# A minibinder for a helix and strand on a YhcH/YjgK/YiaL family protein

The surface covered by the binder consisted of a helix, a stretch of β-strand and the loop joining them, with hydrophobic side chains set among acidic and other polar ones. It belonged to a YhcH/YjgK/YiaL family protein from Bacteroidia, and the binder was a 78-residue miniprotein. All complexes were modeled, so structures and binding outcomes alike were predictions, not measurements.

Target sequence: MKNMIIDTLENASRYYMLHPSMEQAFDFLENVTAEDFPEGKTELIGEHLFGNGMVRDTKGFEDSIWESHEKYLDIHYLAEGEEKIFFAAEEDMKEVTPYDAEKDISVFEGSGHEVFVPEGGFVIFFPGEIHKALVHGEKPNKVKKMVIKLGGSKAFSEKKSRHRRLFF

Starting binder: SNLTFEEQQKQFLAEYRGLTDKELEAIFAVGGVISAVEGDSVVLFSKSFTDEEVEYFKENFPDHDVTKKGNQIIIKKK

This is the structural model for those sequences.
């Protein structure tokens, strides 16, 4: 079982070393508010650094998918609302849909571990990490969620060289 | 990386939306501003914008519609 990276923006500097653009990503998140939430795609540096803002209701466990992505390091941030996120080791999963390079997604089935992400919290996912997101607690709730995509980071892909743990 | 984040943003905005050197200078002359692109608009983010800063951008972008929305200034070509 590996650690989940979950924290709040006041501690963002702990994670700056994880990617060359990490500090800039967190600087942007400090300017994201629920009141003036930037829905849709916000490009800071084209496809190398951008955010996808979404306003959604959280869904039931069975209505969310287990997925992973290969091209980006992700920061999942909640400007409003809360969510459950589940994570799993590859060994506990069966790939259901092979990697789709156009959509940058692989789909899995299996079981994993629950993490609660509060309002103002964020989670960091490295490429290849299997997760299921946007799951509600007792009942569906609205979230305003920003997912920052940081490109060029393949340092932690378990299918790559071990020394890649030093690069993002 | 040989470029600072600000330099990367300048290159992105210059290439993506065809801003003049004067317009780019105006954006980056204001401290504490994060610039981005949303669709066909340039969007500026800050903790807050004063009315004077909004007027400054209107003066420097006469060929654009410049509007304020909370902590954002939206600059869209007419």
């Amino acid at each position: 079982m590996k650690n989940m990276i979950i924290d709040t923006l006041e501690n963002a500097s702990r994670y700056y070393m994880l990617h060359p653009s990490m500090e800039q990503a967190f600087d942007f998140l400090e300017n994201v508010t629920a009141e003036d939430f930037p829905e849709g795609k916000t490009e800071l540096i084209g496809e190398h650094l951008f955010g996808n803002g979404m306003v959604r209701d959280t869904k039931g466990f069975e209505d969310s998918i287990w997925e992973s992505h290969e091209k980006y390091l992700d920061i999942h941030y909640l400007a409003e609302g809360e969510e459950k996120i589940f994570f799993a080791a590859e060994e506990d999963m069966k790939e259901v849909t092979p990697y789709d390079a156009e959509k940058d997604i692989s789909v899995f089935e299996g079981s994993g571990h629950e993490v609660f992400v509060p309002e103002g919290g964020f989670v960091i996912f490295f490429p290849g990490e299997i997760h299921k997101a946007l799951v509600h607690g007792e009942k569906p709730n609205k979230v305003k969620k920003m997912v920052i995509k940081l490109g060029g980071s393949k340092a932690f892909s378990e299918k790559k060289s071990r020394h890649r743990r030093l690069f993002f | 990386s040989n470029l600072t984040f600000e330099e990367q943003q300048k290159q992105f905005l210059a290439e993506y939306r065809g801003l003049t050197d004067k317009e780019l200078e105006a954006i980056f002359a204001v401290g504490g501003v994060i610039s981005a692109v949303e669709g066909d608009s340039v969007v500026l983010f800050s903790k807050s914008f004063t009315d004077e800063e909004v007027e400054y951008f209107k003066e420097n972008f006469p060929d654009h519609d410049v509007t304020k929305k909370g902590n954002q200034i939206i600059i869209k070509k007419k």

In the starting model, F5, Q8 and F12 on the binder's first helix gathered around target I45. The binder's first strand ran past target T42 and E43, and F45 on its second strand lay against target F28, P38 and T42. Binder K47, N71 and Q72 met the end of the target helix and the loop beyond it. Each round made one change to the current lead, meaning the best design so far, and was judged against it.

## The rim at the end of the target helix

Round 1 tried N71S in a binder loop, and the variant ranked far worse. The asparagine had formed a hydrogen bond to the backbone of target N31, whereas the serine variant could not be placed reliably on the target. Serine can also form hydrogen bonds, but it is shorter and probably could not span the gap.

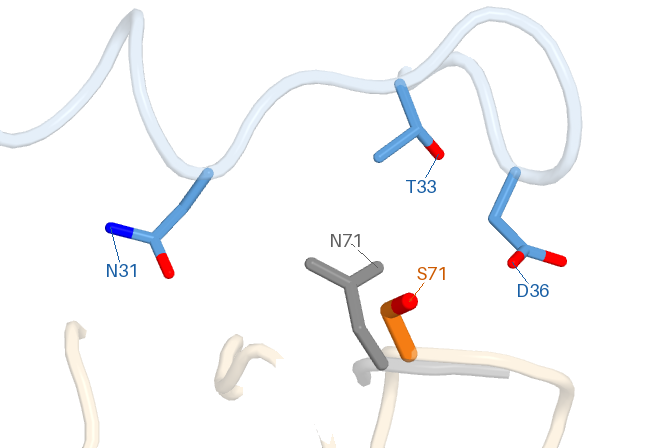
N71S overlaid on the earlier pose near target N31, T33 and D36, with the old side chain gray, the new one orange and target residues blue. Each close-up shows one of several predicted models, with close polar atoms joined by dashes; some don't hold up in repeat predictions, and the text doesn't count them.

In round 2, K47S in another binder loop was predicted to be strongly deleterious. The lysine had hydrogen-bonded to the backbone of target E30, while its own backbone bonded to target N31. With serine, no dependable complex emerged. Serine retains the same backbone groups, so the likelier loss was lysine's long reach and positive charge beside an acidic helix.

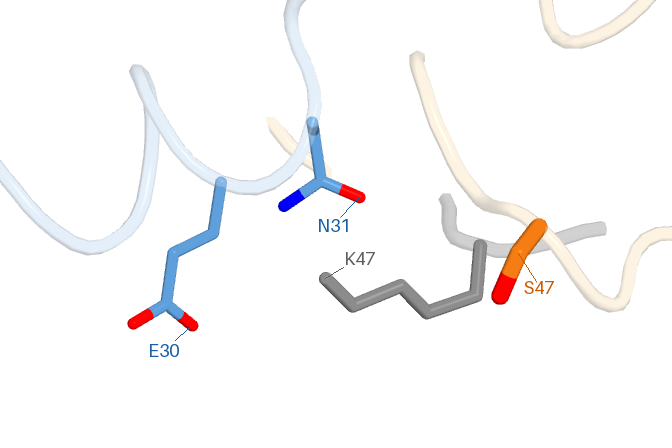
K47S superimposed on the earlier pose, beside target E30 and N31.

## The hydrophobic center and the strand edge

F12L, on the binder's first helix, ranked far worse in round 3. The phenylalanine ring had rested across target E43, L44, I45 and G46, and the leucine variant's position was left uncertain. Hydrophobicity alone seemed insufficient: a flat ring can cover backbone and the shallow surface at a glycine in a way that branched leucine may not.

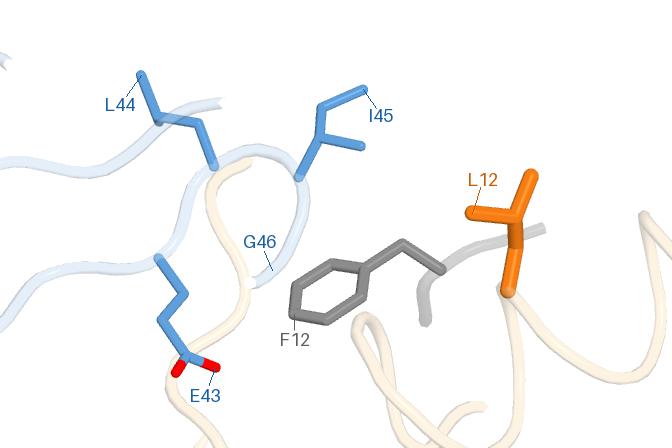
F12L placed on the earlier pose, against target E43, L44, I45 and G46.

Round 4 introduced I34V on the binder's first strand, a change predicted to be highly deleterious. Isoleucine had nestled against D27 and F28 of the target helix, but the valine model gave no trustworthy arrangement. Valine is just one carbon smaller, which suggested that this spot depended on a close fit.

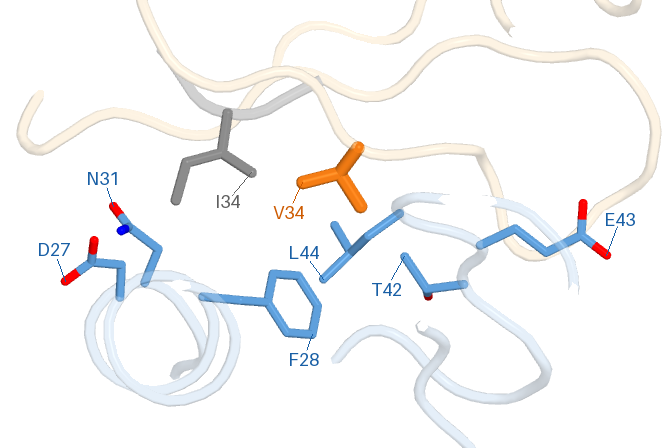
I34V on the earlier pose, with target residues including D27, F28, N31 and L44.

Further along that strand, V37I ranked far worse in round 5. The valine had shared a backbone-to-backbone hydrogen bond with target E43, the kind that pairs β-strands. The isoleucine variant had no well-defined placement. Both residues suit strands and can make that bond, so the contacts did not explain the result, although crowding by the extra carbon was possible.

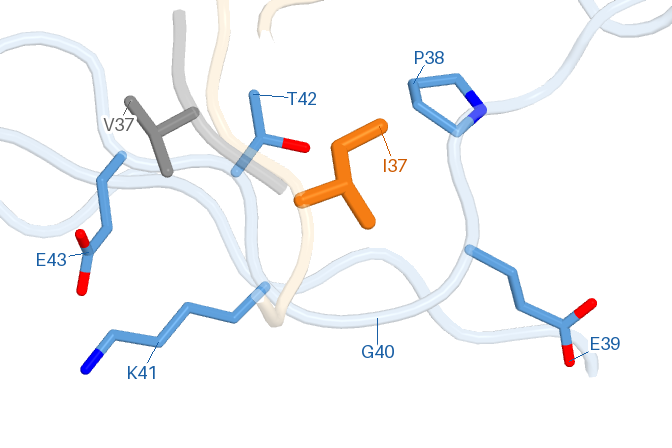
V37I overlaid on the earlier pose, alongside the target segment from P38 to E43.

## The margins of the contact surface

Round 6 tested S46A in a binder loop, and it was predicted to be beneficial. Serine and alanine each only grazed target N31, so the contacts offered no clear cause. Removing the hydroxyl may have suited the local conformation between binder F45 and K47, both interface residues. S46A was carried forward in the current lead.

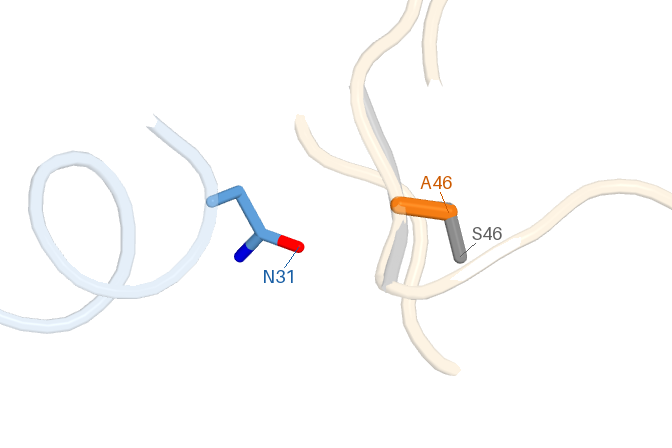
S46A near target N31, with the old binder superimposed on the new pose.

With E15V on the binder's first helix, round 7 produced a design that ranked far worse. The glutamate had made no lasting contact with the target, yet the valine variant could not be positioned with any certainty. No lost contact accounted for this. One possibility was that valine, which branches close to the backbone and favors helices less, disturbed the helix carrying binder F5 and F12.

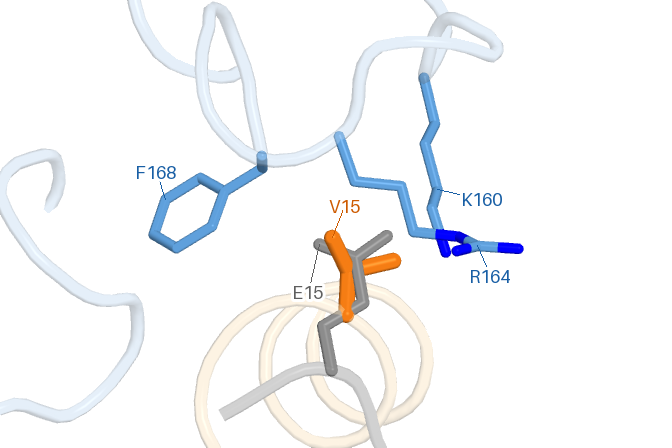
E15V placed on the earlier pose, with target K160, R164 and F168.

A36H, on the binder's first strand, was predicted to be strongly deleterious in round 8. Alanine had lightly brushed target T42, E43 and L44, and histidine yielded no reliable complex. Light contact need not mean spare room, and an imidazole ring was probably too bulky so close to the target strand.

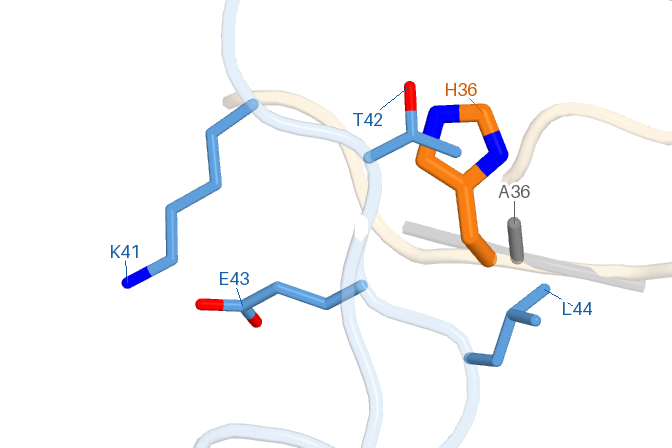
A36H on the earlier pose, facing target K41, T42, E43 and L44.

## The target loop leading into the strand

In round 9, E38R on the binder's first strand ranked far better. Glutamate had lain against target T42 and hydrogen-bonded to it. Arginine kept both interactions, leaned on target P38, and added hydrogen bonds to the backbone of target P38, E39 and K41.

Loops often expose backbone carbonyls, to which arginine's guanidinium group can donate hydrogen bonds and a carboxylate cannot. That difference, perhaps helped by a positive charge on an acidic surface, plausibly explained the gain. E38R joined S46A in the current lead.

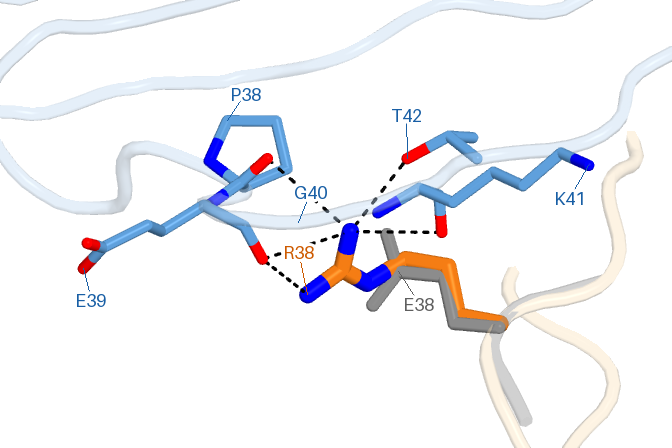
E38R with target P38, E39, G40, K41 and T42.

Round 10 tried R38I at the same position, and the change was predicted to be severely deleterious. Arginine's bonds to the target loop and T42 disappeared, and the binder adopted another orientation, with the isoleucine against target I6. A nonpolar side chain cannot supply those hydrogen bonds, and the new contact was best read as a sign of displacement.

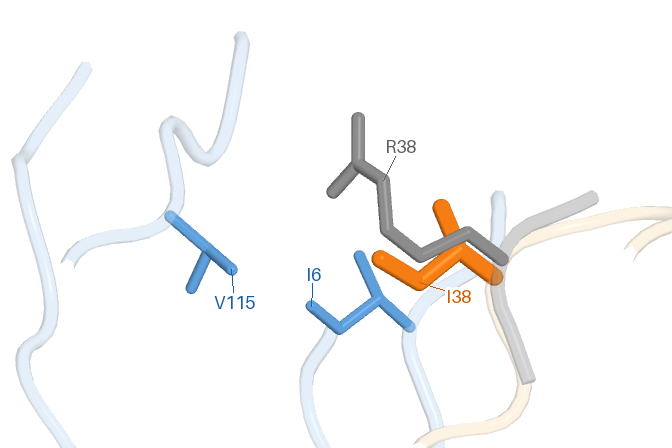
R38I near target I6 and V115, with the old binder overlaid on the new pose.

R38S followed in round 11 and ranked far worse. Where arginine had engaged target P38, E39, K41 and T42, serine left the binder without a credible placement. Polarity alone appeared inadequate, presumably because a short hydroxyl side chain could not reach across the loop.

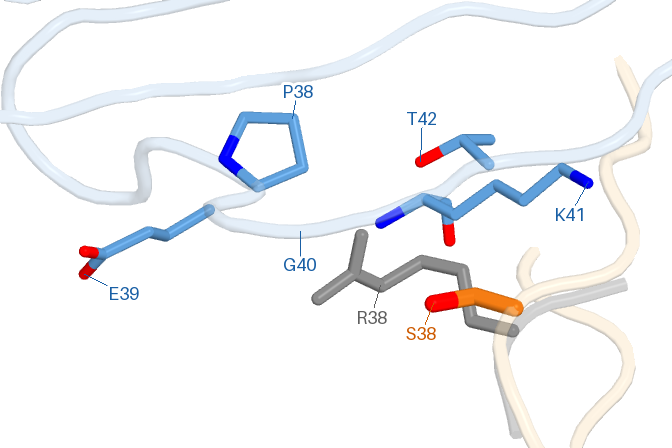
R38S superimposed on the earlier pose, next to target P38 through T42.

## The binder's first helix and the two ends of the interface

Round 12 made F5S near the start of the binder's first helix, and it was predicted to be highly deleterious. Phenylalanine had fitted against target Q24, I45 and L49, bridging helix and strand, while serine only skimmed target Q24. Binder Q9 picked up a contact with that same residue, but this apparently could not replace the ring's cover of the hydrophobic patch.

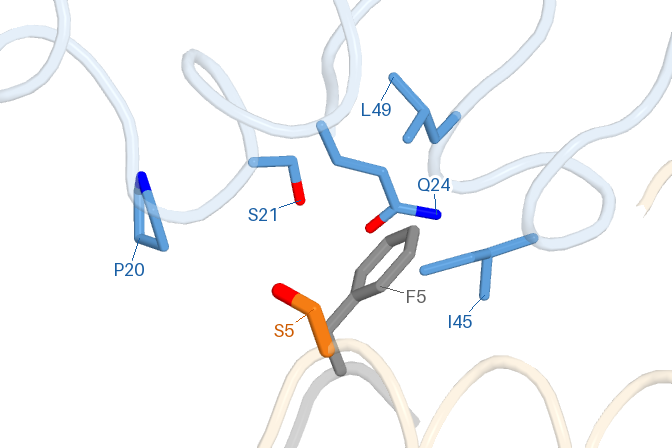
F5S among target P20, S21, Q24, I45 and L49.

N2E, in the loop at the binder's N-terminus, was predicted to be neutral in round 13. Asparagine had lacked a consistent partner on the target, whereas glutamate lay against target K159. Despite their opposite charges, no salt bridge was seen, and a contact between two chain ends that may be mobile could be worth little. The current lead kept N2.

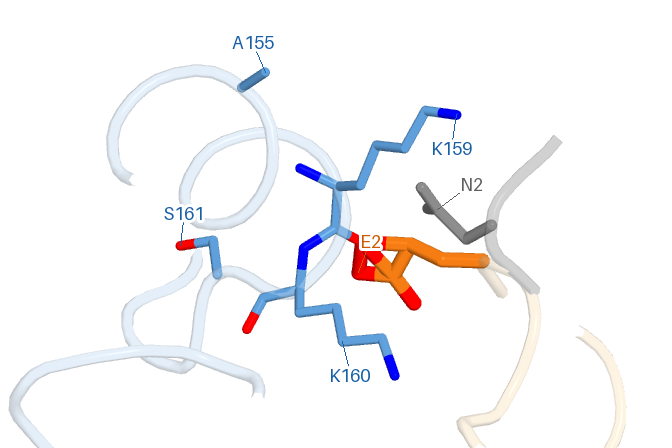
N2E with target A155, K159, K160 and S161.

Round 14 returned to the binder's first strand with R38Q, which ranked far worse. Arginine's network with target P38, E39, K41 and T42 gave way to an unresolved complex. Glutamine can donate hydrogen bonds, but it is shorter and uncharged. Taken with glutamate, isoleucine and serine, it suggested that the site favored arginine's combination of length, charge and multiple donors. The contacts did not explain why glutamate had supported a defined complex when the similarly sized glutamine did not.

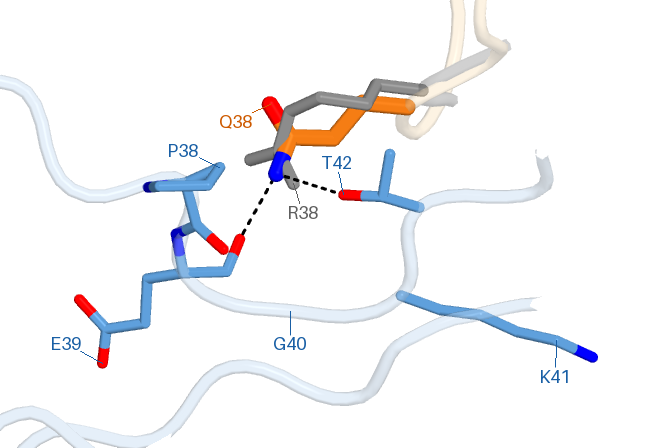
R38Q beside target P38, E39, G40, K41 and T42.

Q8Y, on the binder's first helix, was predicted to be strongly deleterious in round 15. Glutamine had rested on target I45, but tyrosine met target L18 and P20 in a rearranged complex. Binder F5 and F12 already flanked this position, and another large ring may not have fitted around target I45.

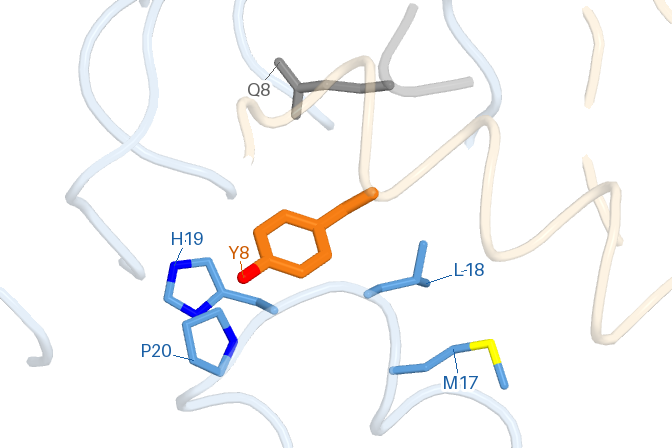
Q8Y near target M17, L18, H19 and P20, with the old binder placed on the new pose.

In round 16, Y16K further along that helix ranked better. Tyrosine had made no persistent contact with the target, while lysine formed a salt bridge with target E43. Its flexible, positively charged side chain probably helped by pairing with an acidic residue already held by binder F12 and V37. Y16K was kept in the current lead.

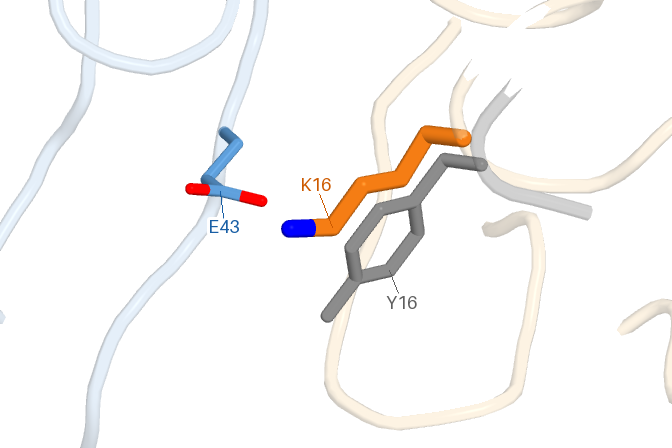
Y16K with target E43.

## The interface as a whole

The best design overall was Y16K+E38R+S46A, which ranked far better than the start and had a confidently predicted interface.

Final binder: SNLTFEEQQKQFLAEKRGLTDKELEAIFAVGGVISAVRGDSVVLFAKSFTDEEVEYFKENFPDHDVTKKGNQIIIKKK

In its model, binder R38 bonded to target T42 and to the backbone of target P38 and E39, though the bond to target K41 no longer appeared. Binder Q9 bonded to the backbone of target L44 and touched target I45. Binder I34 also reached target N31, and binder K47 added a salt bridge with target E30. No single change could be credited with these shifts.

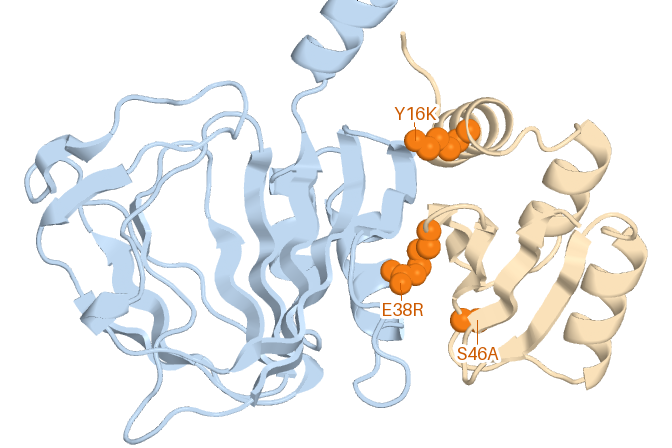
The whole final complex, with the target pale blue, the binder pale orange and the side chains of Y16K+E38R+S46A as orange spheres.

At the center of this surface, the predictions favored closely fitted hydrophobic side chains: phenylalanines at binder positions 5 and 12 around target I45, and isoleucine at 34 against target F28. Along the strand pairing with target E43, they preferred a small alanine at binder position 36 and valine at 37. Binder F45 and Q72 also contacted the target, but were never varied.

Around that center, the predictions favored long, positively charged side chains: arginine at binder position 38 for the target loop's backbone, lysine at 16 for target E43, and lysine at 47 for target E30. Asparagine at binder position 71 and alanine at 46 were each preferred to serine.

The changes to avoid, on these predictions, were smaller side chains at binder positions 5, 12, 34, 38, 47 and 71, added bulk at 8, 36 and 37, and valine at helix position 15.